The target is a DUF3024 domain-containing protein from Aquimarina.

Target sequence: MDASKIVDFNKAIIDSFIEELRPPADKRDQIDIGYKLVSKAYEFSEIRPDWMDASKKMEFPFAKIRYVKSQKVWKLYWMRGSGKWELYPELSDSESLQEVLQIIKEDKLHCFFG

Starting minibinder: SIEERWERTFEVRRKALELLQRARGKPEKLRRRFEEAREELGFRMPVVEDGELLRFYAGILNPRVLEKVVEIAREVLSE

All structures and binding effects here are model predictions, so experiments could show something different.

Per the model, G59->T moves binding upward relative to the starting design. Glycine 59, in the binder's third helix, only grazes target E46, whereas threonine rests against it and forms a hydrogen bond. A small hydroxyl side chain suits a nearby carboxylate, which probably explains the gain. Binder I60 and L61 also pick up contacts with target R48 and F62, respectively, although binder R44 loses a hydrogen bond to the target backbone. T59 is carried forward.

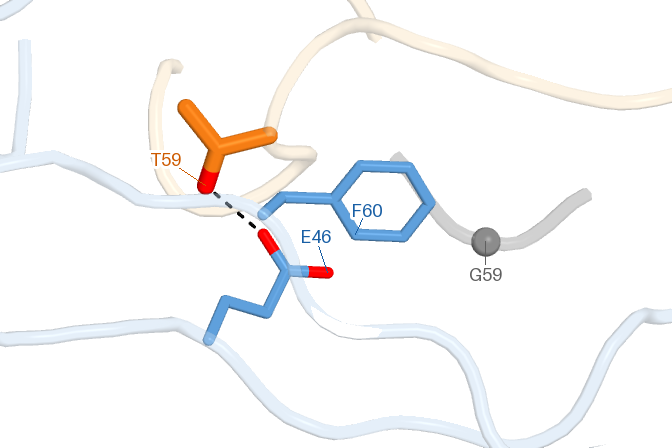
G59->T near target E46 and F60, with the old binder laid onto the new pose, the old side chain gray, the new one orange and target residues blue. The close-ups each come from a single predicted structure, whose polar contacts are dashed; the text counts only contacts that most of the models share.

The next variant, I2V's shortening paired with a change in helix 4 as I2->V/P63->I, is a predicted improvement on the best design so far. In helix 1, valine keeps the contact with target L21 but gives up those with E20 and K105. In helix 4, proline's contact with target G114 gives way to a backbone hydrogen bond between I63 and target F113. Isoleucine has the amide hydrogen that proline lacks, a plausible source of the gain, but neither mutation is tested alone. Both are kept.

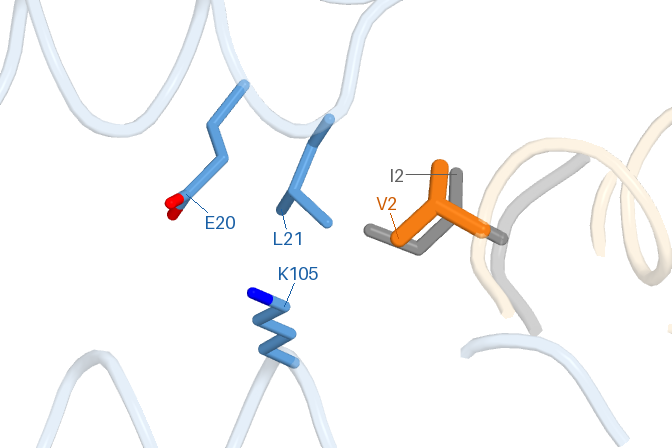
I2->V beside target E20, L21 and K105.

V48->L likely makes a much poorer binder than the best design so far. Neither side chain at this loop position has a steady target contact. The pose shifts, however: binder R13 loses its hydrogen bond to target Q30 and ends up near the like-charged target R48, while binder L20 leaves target W51. The longer side chain may act indirectly by changing how the binder sits. V48 stays.

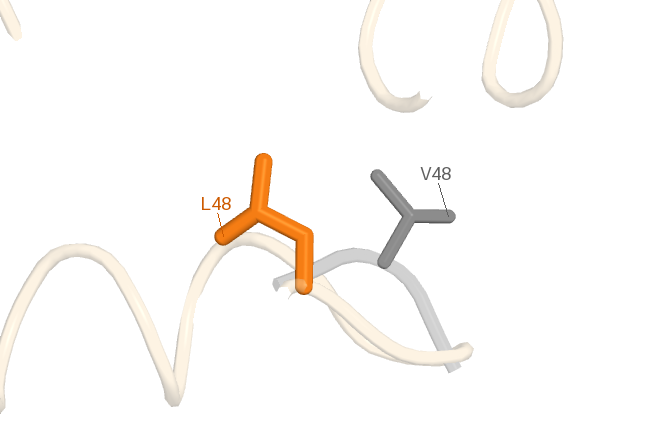
V48->L, with the old binder laid onto the new pose and no target residue close enough to draw.

Introduced into the best design so far, L61->G produces a computed gain in binding. This loop leucine lies against target I33, E46, F62 and F113, while glycine only brushes I31, E46 and F113. The binder repositions and sheds some helix 1 contacts, but its F43 now meets target F60 and M79 and makes a backbone hydrogen bond with G81. Removing the side chain may allow a better overall fit at the cost of local packing. G61 is adopted.

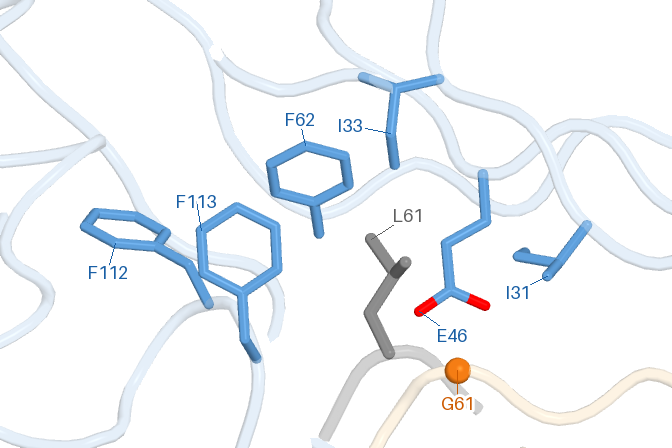
L61->G among target I31, I33, E46, F62, F112 and F113.

In this binder, E3->R/I60->M is predicted to reduce binding. Position 3 in helix 1 goes from no steady contact to a glancing one with target P24, and loop residue 60 goes from skimming target R48 to lying against it. Meanwhile, binder F43 loses its packing with target F60, M79 and G81. That loss may outweigh the added contacts, though it cannot be assigned to either mutation. Both are dropped.

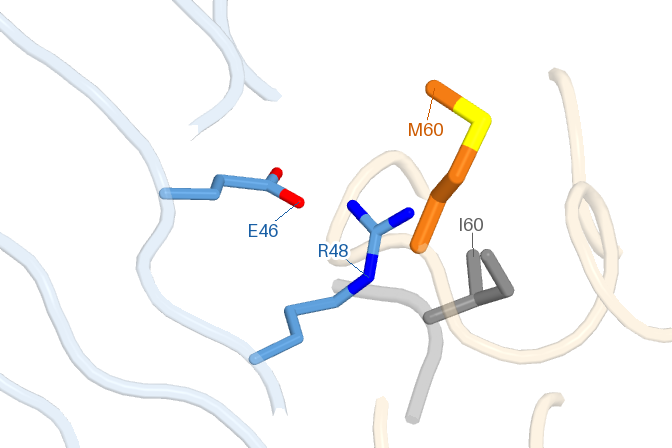
I60->M beside target E46 and R48.

Following D50->G, the modelled complex shows severely impaired binding. Neither residue at this helix 3 position has a steady partner on the target, yet binder F43 again comes away from its patch. Glycine generally destabilizes helices, so a less well-supported binding surface is a reasonable guess. D50 is retained.

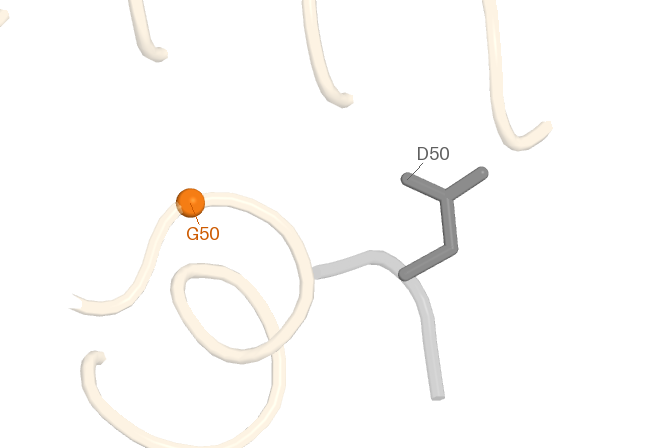
D50->G, with the old binder overlaid on the new pose and no target residue near enough to show.

According to the model, binding after Y57->F falls far below that of the best design so far. The mutation removes just a hydroxyl from helix 3, and neither ring steadily touches the target. Binder F43 loses target F60, and binder R44 loses its hydrogen bond to the backbone of target M79. The hydroxyl might matter within the binder, but the contacts do not show how. The tyrosine stays.

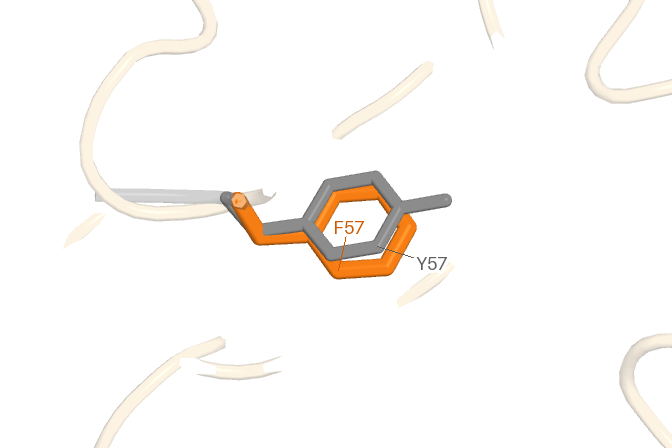
Y57->F, with no target residue within drawing range.

Next is E52->L, a large predicted regression from the best design so far. The helix 3 glutamate lies against target W51 and M52, while leucine holds no steady contact, and binder F43 loses its packing and its backbone hydrogen bond. Hydrophobic neighbors on the target do not necessarily call for a hydrophobic residue: glutamate may offer them its methylenes while keeping its charge in water. The variant is discarded.

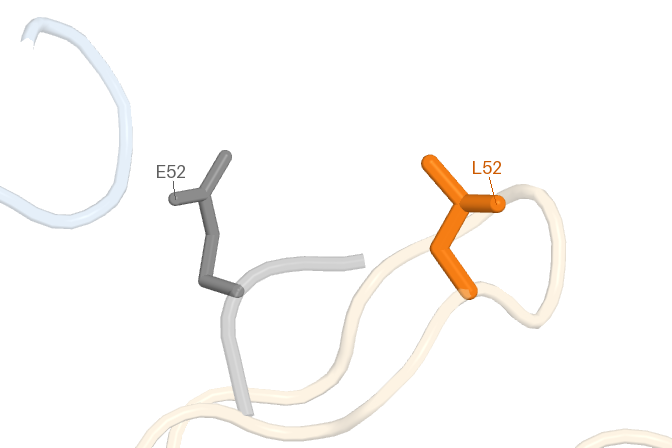
E52->L, with the old binder placed on the new pose and no target residue close enough to include.

With V2->L/R44->Y, the binder is likely far poorer than the best design so far. Leucine in helix 1 adds target E20 to the existing contacts with L21 and K105. In the loop, R44's hydrogen bond to the backbone of target M79 disappears, and tyrosine only skims target R80, G81 and G83. Neighboring binder F43 moves from its patch to target C111. A disturbed loop is a plausible cause, but the two effects cannot be separated. Neither mutation is kept.

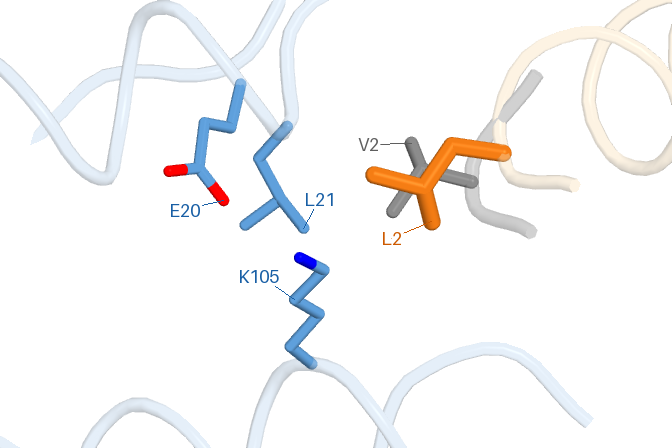
V2->L beside target E20, L21 and K105.

Put into the best design so far, P27->L produces a large loss in modelled binding. This helix 2 position has no steady target contact before or after. Elsewhere, binder W6 loses target P24, and binder F43 loses target F60 and M79. Proline may help set the shape of the fold, although the contacts offer no direct explanation. P27 remains.

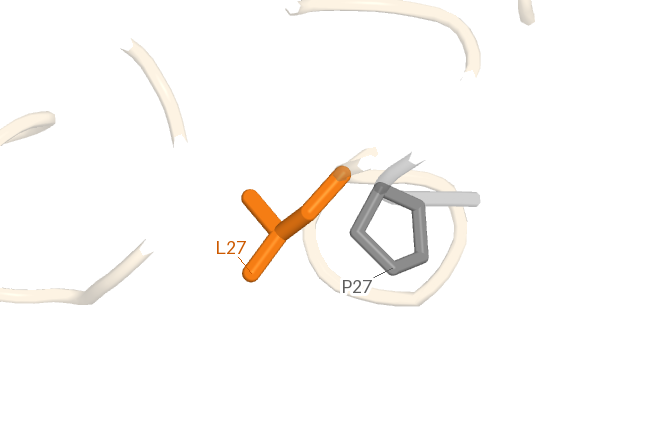
P27->L, with the old binder superposed on the new pose and no target residue near enough to draw.

In this design, L17->A is expected to reduce binding sharply. Neither residue at this helix 1 position steadily engages the target. Binder E39 gains a salt bridge with target R80, but binder R13 loses its hydrogen bond to target Q30, and F43 separates from target F60 and M79. Trimming the leucine may loosen the binder's own packing. L17 is left in place.

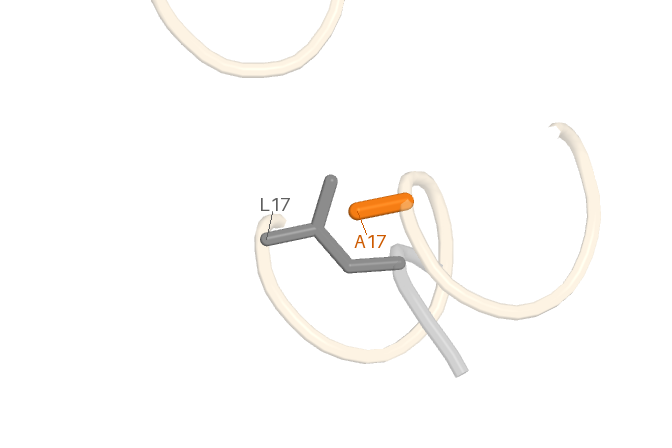
L17->A, with no target residue close enough to appear.

Following I60->E, the complex shows improved binding in the model. Where the loop isoleucine hardly reaches target R48, glutamate lies against it and forms a salt bridge, apparently worth the cost of approaching the like-charged target E46. The backbones of binder F56 and T59 gain hydrogen bonds to R48, and F56 also meets target F60. Methionine at this position touched R48 too, in a poorer double mutant, which suggests that the charge is what helps. Binder F43 also keeps its contacts this time. E60 joins the design.

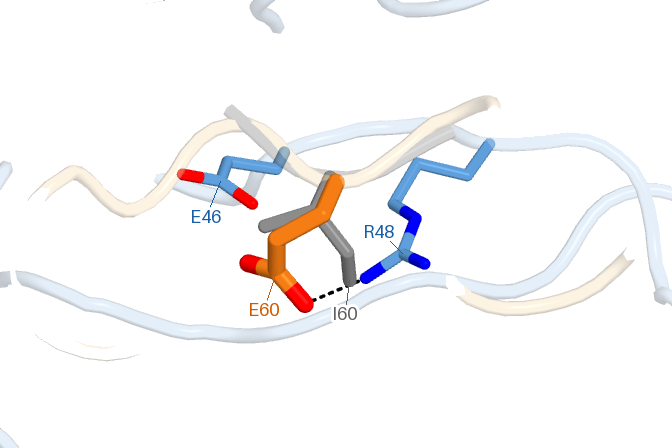
I60->E beside target E46 and R48.

Per the model, R44->E moves binding far downward from the best design so far. In the current pose the loop arginine has no steady target contact, and neither does glutamate. Even so, binder W6, F43 and R55 lose their contacts with target P24, F60 and W51, respectively. Reversing the charge may unsettle the loop or alter longer-range electrostatics, but no direct contact explains it. R44 stays.

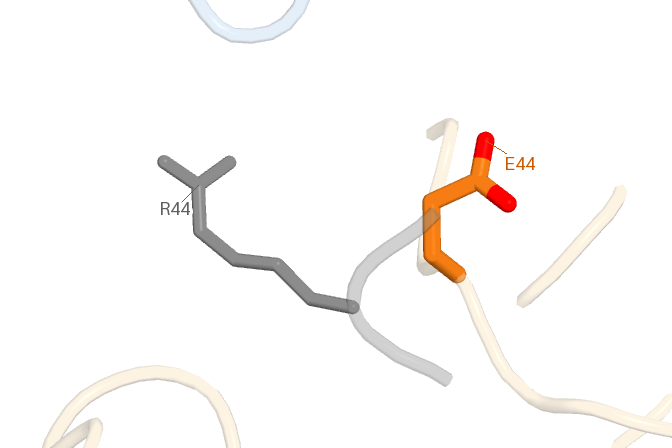
R44->E, with the old binder laid onto the new pose and no target residue in drawing range.

The pair E52->I/R55->F is computed to be a major regression from the best design so far. Both original helix 3 residues rest against target W51. The model cannot place the variant reliably, so there are no new contacts to interpret. The result agrees with the earlier loss from a hydrophobic residue at 52, but says little about position 55 alone. Both mutations are rejected.

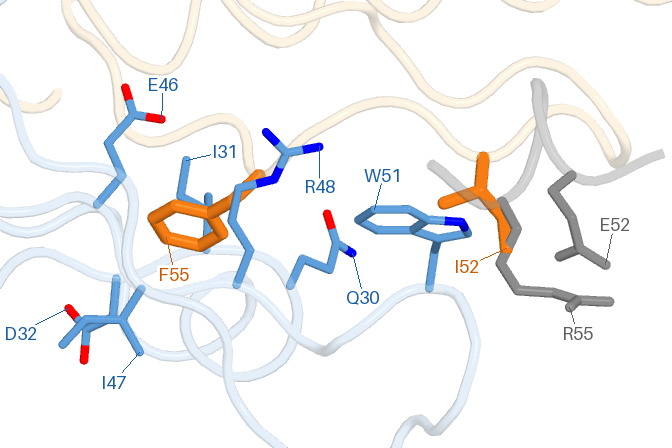
E52->I/R55->F, with the variant laid onto the earlier design's pose near target Q30, I31, D32, E46, I47, R48 and W51.

F10->I/E52->M likely gives a much weaker binder than the best design so far. In helix 1, isoleucine keeps phenylalanine's contacts with target K27 and I31 and adds Q30, while methionine in helix 3 loses target W51. The pose changes, and binder V2, R5 and W6 let go of target K105, F113 and R22, respectively. Another hydrophobic replacement for E52 is the natural suspect, though F10->I may contribute. Neither is carried forward.

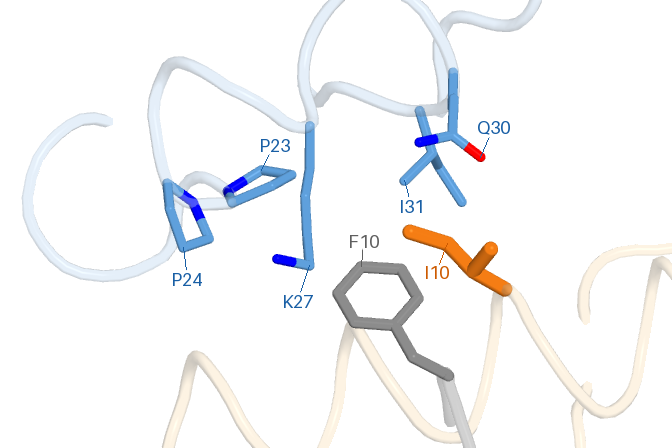
F10->I among target P23, P24, K27, Q30 and I31.

After N62->Q, the predicted complex shows greatly impaired binding. The loop asparagine lightly touches target E46, F112, F113 and G114, whereas glutamine settles against E46 and hydrogen bonds to it. That looks favorable locally, but binder W6 loses target P24 and binder F43 loses target F60 and M79. The extra methylene may secure one contact while displacing others. N62 is kept.

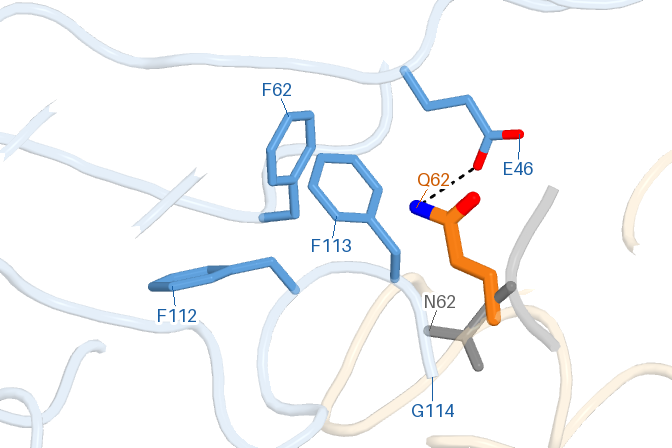
N62->Q among target E46, F62, F112, F113 and G114.

The best design overall carries I2->V/G59->T/I60->E/L61->G/P63->I and is predicted to bind far better than the starting design.

Final sequence: SVEERWERTFEVRRKALELLQRARGKPEKLRRRFEEAREELGFRMPVVEDGELLRFYATEGNIRVLEKVVEIAREVLSE

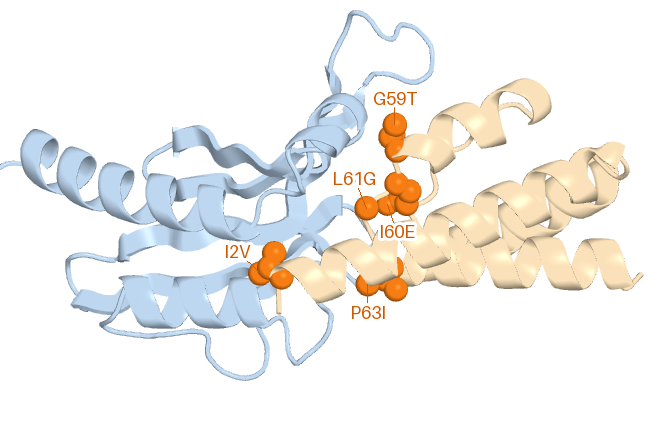
The whole final complex, with the target pale blue, the binder pale orange and the side chains that differ from the start as orange spheres.

For this target, the predictions favor a binder that holds several patches at once. On helix 1, aromatic W6 covers target R22, P23, P24, I31 and I33 and hydrogen bonds to the L21 backbone. Binder V2 and F10 add hydrophobic packing, while R5 and R13 hydrogen bond to the target's K105 backbone and Q30. A further aromatic, binder F43, sits against target F60 and M79, with a backbone hydrogen bond to G81. W6 and F43 are never mutated, so their importance is inferred, but F43 loses contacts in many of the poorer variants.

Around target R48, the model prefers a small polar threonine at binder position 59 and an acidic residue at 60, followed by glycine at 61 and asparagine at 62. Isoleucine at 63 offers a backbone hydrogen bond to target F113. Target W51 is met by binder V48, E52, R55 and F56, with glutamate favored at 52.

The predictions argue against hydrophobic replacements at binder position 52, longer side chains at 48 or 62, and charge reversal at 44. They also favor leaving binder L17, P27, D50 and Y57 alone: none steadily touches the target, yet the mutation tried at each carries a large predicted cost.